# Tuning a minibinder against an ant proteasome assembly chaperone

The target was proteasome assembly chaperone 1 from ants (Formicidae), possibly a single domain of the protein.

Target sequence: MMRTSMNQLIFNILPLVVQYLYSKTEACIIEDENQKKVSVIYHIDKQKYMCMILPQFDTRNAGKLINQISDIIQISENMISIICLHISQFQNTNIPEIPSFLRTLVTKNENFKKWETELLEQPNIVFGVGAGVLSYAELMGMSAKLYVFYIDSLVLDSKCAEPIIQILTNEISCTLQQPKFIENSFSKGNLYM

The starting design was a 63-residue minibinder: MTFEEALKELKEYLKKYGDVDAEEVVENVREILENAGIPDEEAAKRVQEYIERLKEGEINVIF

The two are predicted to dock like this:
Amino acid sequence: MMRTSMNQLIFNILPLVVQYLYSKTEACIIEDENQKKVSVIYHIDKQKYMCMILPQFDTRNAGKLINQISDIIQISENMISIICLHISQFQNTNIPEIPSFLRTLVTKNENFKKWETELLEQPNIVFGVGAGVLSYAELMGMSAKLYVFYIDSLVLDSKCAEPIIQILTNEISCTLQQPKFIENSFSKGNLYM
Amino acid sequence: MTFEEALKELKEYLKKYGDVDAEEVVENVREILENAGIPDEEAAKRVQEYIERLKEGEINVIF
């Protein structure tokens, strides 16, 4: 059921996610002090927005970015953040023997059921601007969810993308398309985030 | 506890994570709380609760 306009804001550091979106419009371009583009806010559909964090973004400016878009954040009823880490950063004696997997973290105020996805177990800790969205939500008493996407390569390819497609399908419910992947297209960016 | 004392406690806690820039984290936390206009007493309380959640493993994220 559509409660008049469910405002959803997704923070995302993965360019691949944008390629799966059927419809998107650049709503805002965010530049640093040298007029270099560091973030783009897309309008996806209805009341859904995605803040794409570009690789040149300086994490020292995370608080300033959040403050710059605070008007959008304040009207959001659902905040999701998506980050990506290399599997070597996963601290567990039982590392999954699959090319990619997800872990989840939630704020205190998020009505989260433990059995929907695996929570990120101790002693793992994540940091950076995408993780900082959850820290912000915690400090502000807001509801938010972070998906940590672990992969076994420096470059995300279509074989590794299945868990992120599940997020887009199940959590965001936006119209998706099948992007045309050429395996080396992700190596151009060499994005780790 | 004052807001500055709570931020110093957060900084000290974060030092155990070698690949985390504790100063960067503290400055980002200060930036959002001050811009939101949260009074220092309440801000200190929120930082203290954030530290406690980190220590108990209920939230494993750092700004």

The site comprised two helical stretches of the target, around G63 and S135, and a loop containing I125, V126 and F127. The binder laid its second and third helices against the former and its C-terminal tail along the latter.

All structures and binding outcomes here were computed, and none was measured experimentally. Each variant was compared with its parent, the best design up to that point.

## 1. L33A + R46E

Binder L33, in helix 2, grazed target M140, while R46, in helix 3, lay against target L139 and hydrogen-bonded to its backbone. The pair was predicted to impair binding severely. No reliable pose emerged, leaving the cause uncertain, although glutamate cannot donate a hydrogen bond as arginine does.

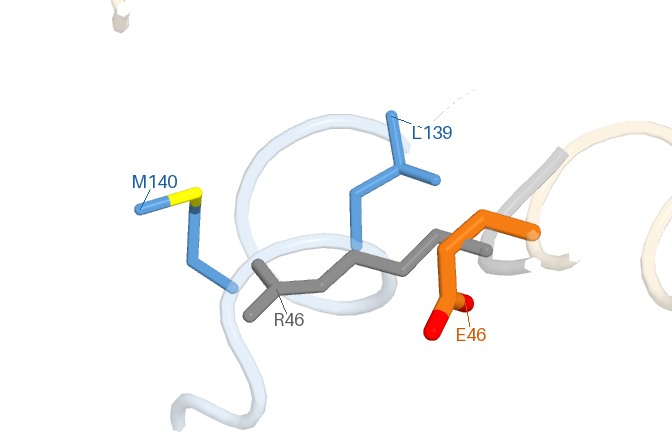
R46E near target L139 and M140, with the old side chain gray, the new one orange and target residues blue. Here and below, any dashes link polar atoms that lie close in one sampled model; some don't hold up in repeat predictions, and the text doesn't count them.

## 2. E24L

In helix 2, E24 hydrogen-bonded to target T59 and rested against T59 and R60. Its replacement was computed to be favorable, and this variant became the parent. Leucine kept only the R60 contact, while binder I62 gained one with target F127. Nonpolar packing along the arginine's hydrocarbon stem may have been worth more than the hydrogen bond.

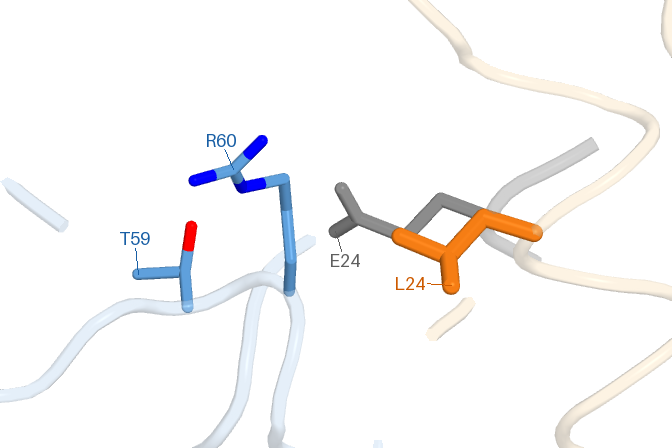
E24L beside target T59 and R60.

## 3. V20I + R46E

Loop residue V20 touched target F127, and R46 bonded to the backbone of target L139. The prediction was a large impairment of binding. I20 additionally reached target I125, but E46 lost the hydrogen bond and only skimmed target E138 and L139. Both variants containing R46E fared badly, suggesting that an acid was unwelcome near E138, though neither isolated it.

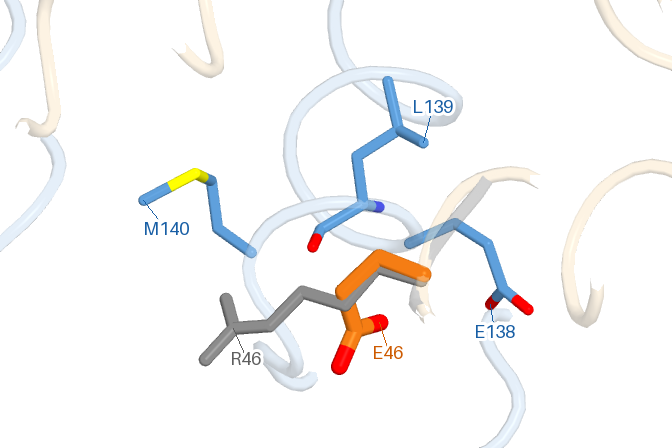
R46E with target E138, L139 and M140.

## 4. R53K + L54A

From helix 3, R53 formed a salt bridge with target E138, bonded to the V106 backbone and leaned on K108. Its neighbor L54 brushed target Q122 and I125. These substitutions were computed to be strongly unfavorable. Lysine touched E138 without either polar interaction, and alanine made no lasting contact. Charge alone apparently could not replace arginine's branched tip, but shortening L54 may also have hurt.

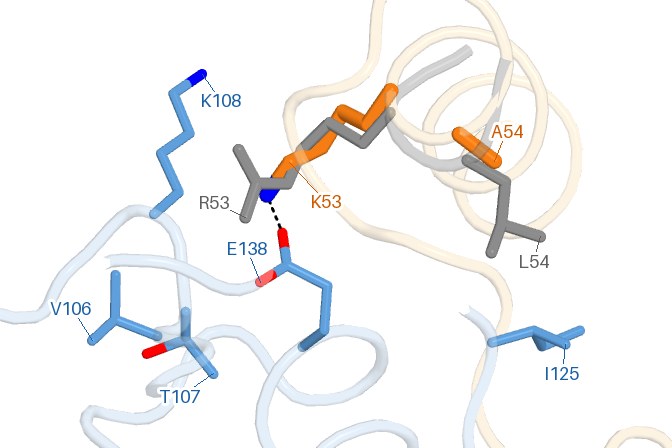
R53K and L54A with target V106, K108, I125 and E138.

## 5. L24E + N60G

L24 lay against target R60. In the tail, N60 touched target L105 and I125, bonded to the L120 and N124 backbones, and paired its own backbone with V126. This variant was predicted to impair binding. E24 still met R60, while G60 retained only the backbone pairing. Undoing the earlier leucine gain could explain the decline, with glycine's flexibility possibly adding to it.

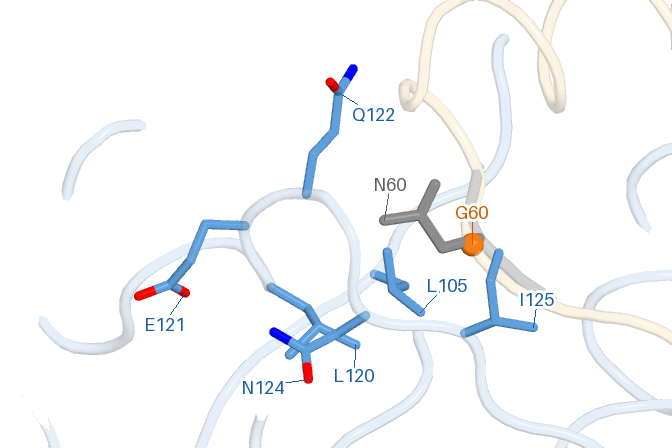
N60G near target L105, L120, N124 and I125.

## 6. Y17H + L54E

Loop residue Y17 rested on target I125, and L54 lightly touched target Q122 and I125. The combination was computed to be unfavorable. Histidine still met I125, but glutamate only grazed Q122, and binder V61 lost its links to target L105 and S135. More polar neighbors probably suited the hydrophobic I125 less well.

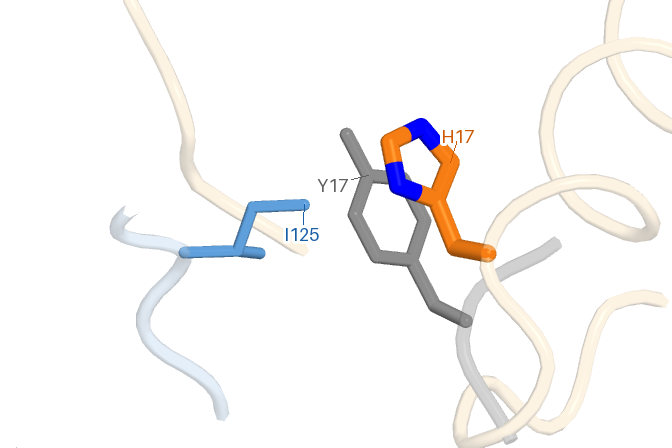
Y17H against target I125.

## 7. D19L + E31F

D19, in the first loop, barely reached target F127, while E31 in helix 2 hydrogen-bonded to target N67. Together, the substitutions were predicted to impair binding. L19 found no stable partner, and F31 sat against N67 without the bond. The added hydrophobic surface seemingly did not repay the lost polar interaction.

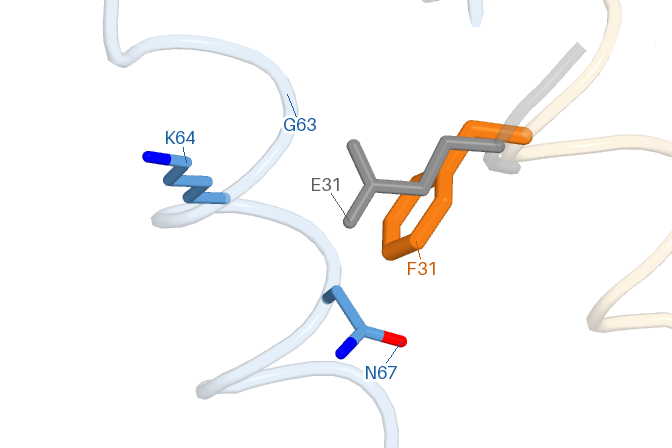
E31F with target G63, K64 and N67.

## 8. L33K + F63Y

L33 skimmed target L139 and M140, and the terminal F63 nestled among target I66, G132, S135 and Y136. The computed effect was highly unfavorable. K33 had no persistent contact, and Y63 only brushed S135. The pocket may have lacked room for a hydroxyl, or lysine may have disturbed the binder's own packing.

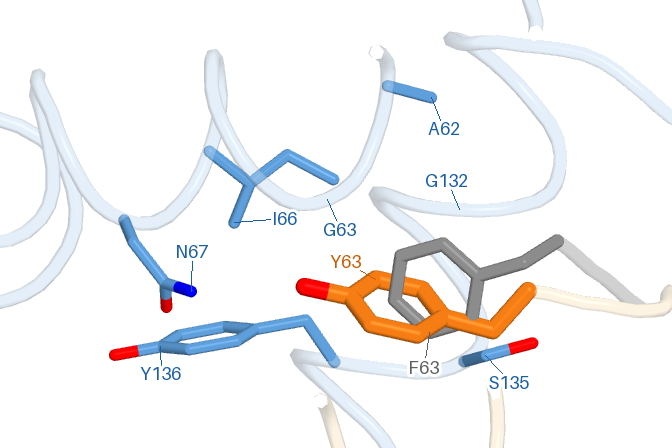
F63Y among target I66, G132, S135 and Y136.

## 9. N60S + I62V

N60 contacted target L105, L120, N124 and I125, while I62 lay on target I125 and F127. Both paired their backbones with target V126. Binding was predicted to improve, so both substitutions entered the parent. S60 kept only the backbone pairing, showing that asparagine's other contacts were dispensable in this variant, and V62 preserved isoleucine's contacts. Binder Y50 and I59 newly reached target E138 and T107, respectively, so the smaller side chains perhaps let the tail seat better.

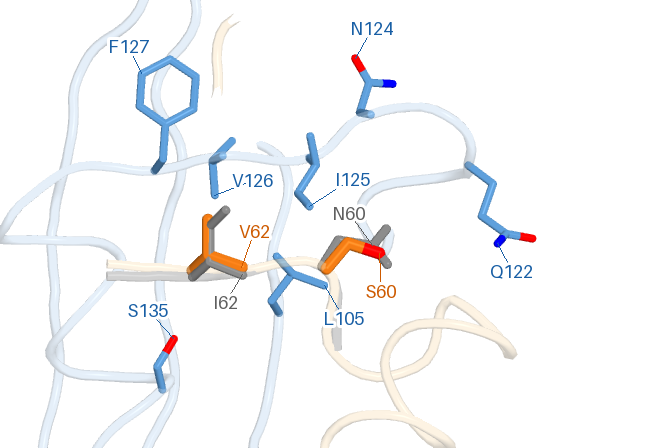
N60S and I62V along target I125, V126 and F127.

## 10. Y17M + Y50M

Y17 touched target I125, while Y50 in helix 3 hydrogen-bonded to target S135 and covered E138 and L139. Replacing both was predicted to impair binding greatly. M17 retained its contact, but M50 held only L139. Losing the ring and hydroxyl at position 50 was the likelier cause, though it was not tested alone.

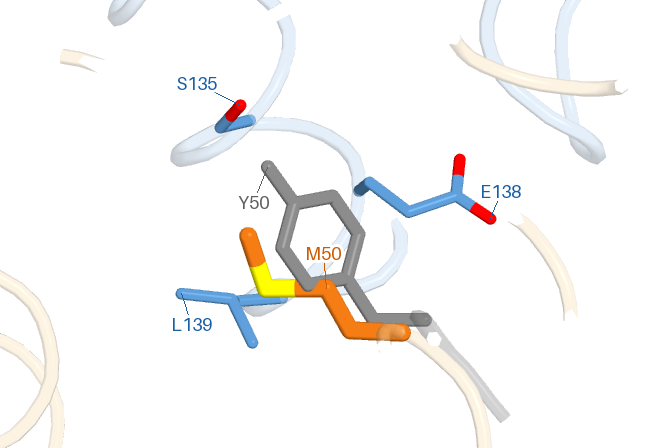
Y50M with target S135, E138 and L139.

## 11. D19Q + I32R

D19 rested on target F127, and I32 in helix 2 on target Y136. This pair was computed to be very unfavorable. Both contacts survived, but binder N28 lost its bond to the target G63 backbone, and N35 lost touch with target N67. A long, charged arginine in this largely nonpolar patch may have displaced helix 2.

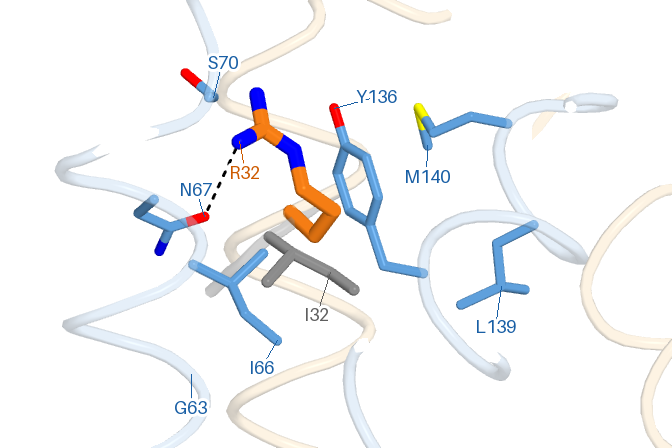
I32R near target G63, I66, Y136 and M140.

## 12. L14K + I32V

L14, in helix 1, grazed target I125, and I32 met target Y136. The calculation rated the variant unfavorable. Both replacements kept those contacts, although binder D19, I59 and F63 each lost one. The contacts gave no clear explanation, but lysine may have unsettled the packing of helix 1.

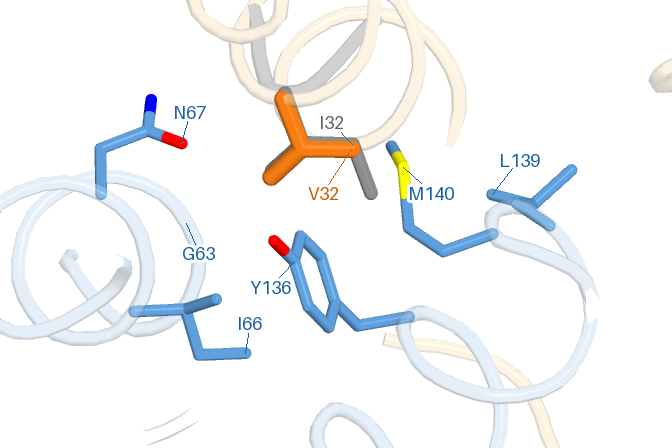
I32V with target I66, Y136 and M140.

## 13. A36I + I59A

A36 in helix 2 touched target M140, while tail residue I59 lay against target T107, L134 and E138. These substitutions were predicted to impair binding. I36 still met M140, but A59 left its former partners and merely skimmed target L105, Q122 and N124. The tail probably needed a larger hydrophobic anchor, though crowding at position 36 remained possible.

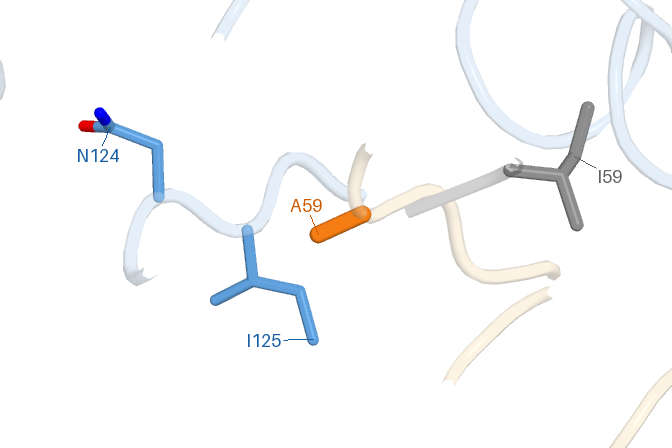
I59A near target N124 and I125, with the old binder overlaid on the new pose.

## 14. A22P + I32V

A22, at the start of helix 2, had no regular target contact, and I32 touched target Y136. The variant was computed to be favorable and became the parent. P22 stayed clear of the target, while V32 now met target G63, I66, Y136 and M140. Since I32V also appeared in the unfavorable variant 12, its partner evidently mattered. Proline may have steadied the helix's first turn, or L14K may have masked a benefit of valine.

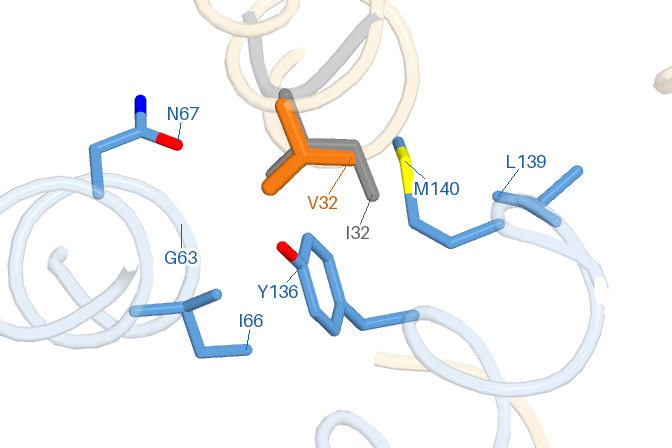
I32V among target G63, I66, Y136 and M140.

## 15. D19S + R53Q

D19 contacted target F127, and R53 engaged target V106, K108 and E138. The predicted effect was to impair binding. S19 only brushed target I125 and F127, while Q53 touched E138 with neither the salt bridge nor the V106 bond. As in variant 4, this hinted that arginine mattered, without isolating it.

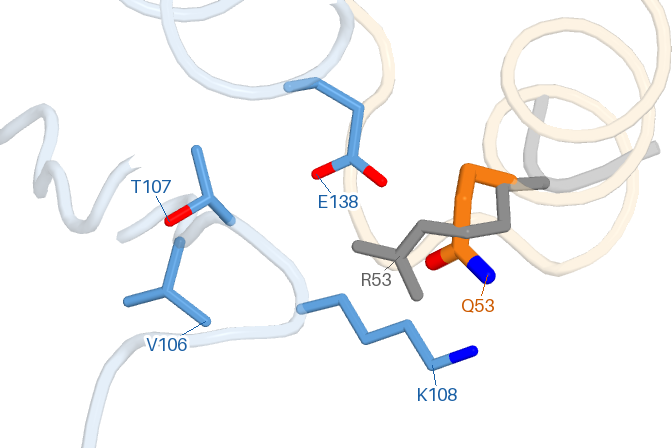
R53Q with target V106, K108 and E138.

## 16. E56G

E56, at the end of helix 3, made glancing contact with target Q122. Removing its side chain left predicted binding essentially unchanged, and the parent was retained. Glycine grazed Q122 too, suggesting that the glutamate contributed little.

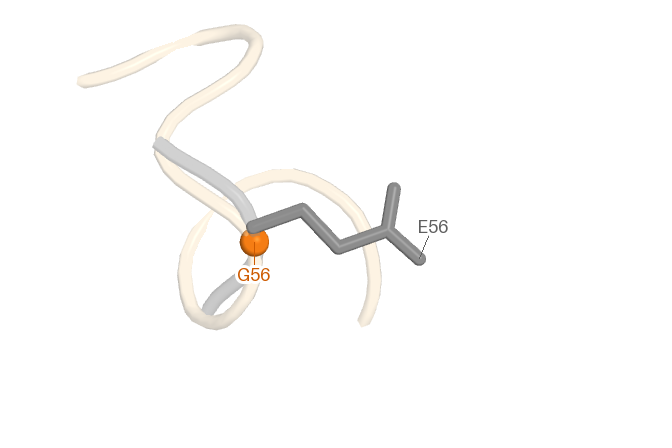
E56G, with no target residue near enough to be drawn.

## What this target wants from a binder

The best design was variant 14, combining A22P + E24L + I32V + N60S + I62V. It had a confidently modelled interface and was predicted to bind far better than the starting design.

Final sequence: MTFEEALKELKEYLKKYGDVDPELVVENVREVLENAGIPDEEAAKRVQEYIERLKEGEISVVF

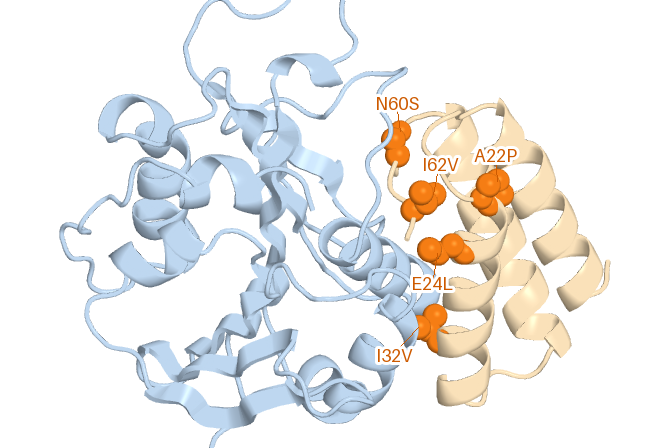
The final complex, with the target pale blue, the binder pale orange and side chains differing from the start as orange spheres.

Most substitutions came in pairs, so individual preferences remained inferences. In the tail, the predictions favored backbone pairing with target V126 through compact S60 and V62, hydrophobic I59 and V61 against target L134, and F63 in the pocket by target I66 and G132.

On helix 2, they favored leucine at 24 against target R60, a hydrogen-bonding side chain at 31 for target N67, and a small hydrophobic residue at 32, accompanied by proline at 22. On helix 3, they favored R46 for the target L139 backbone, Y50 for target S135, and R53 for target E138 and V106. Binder Y17 and V20 covered target I125 and F127.

The predictions argued against new charges at binder positions 14, 32, 33 and 54, an acid at 46, a hydroxyl on F63, shrinking I59, and replacing either tyrosine or R53.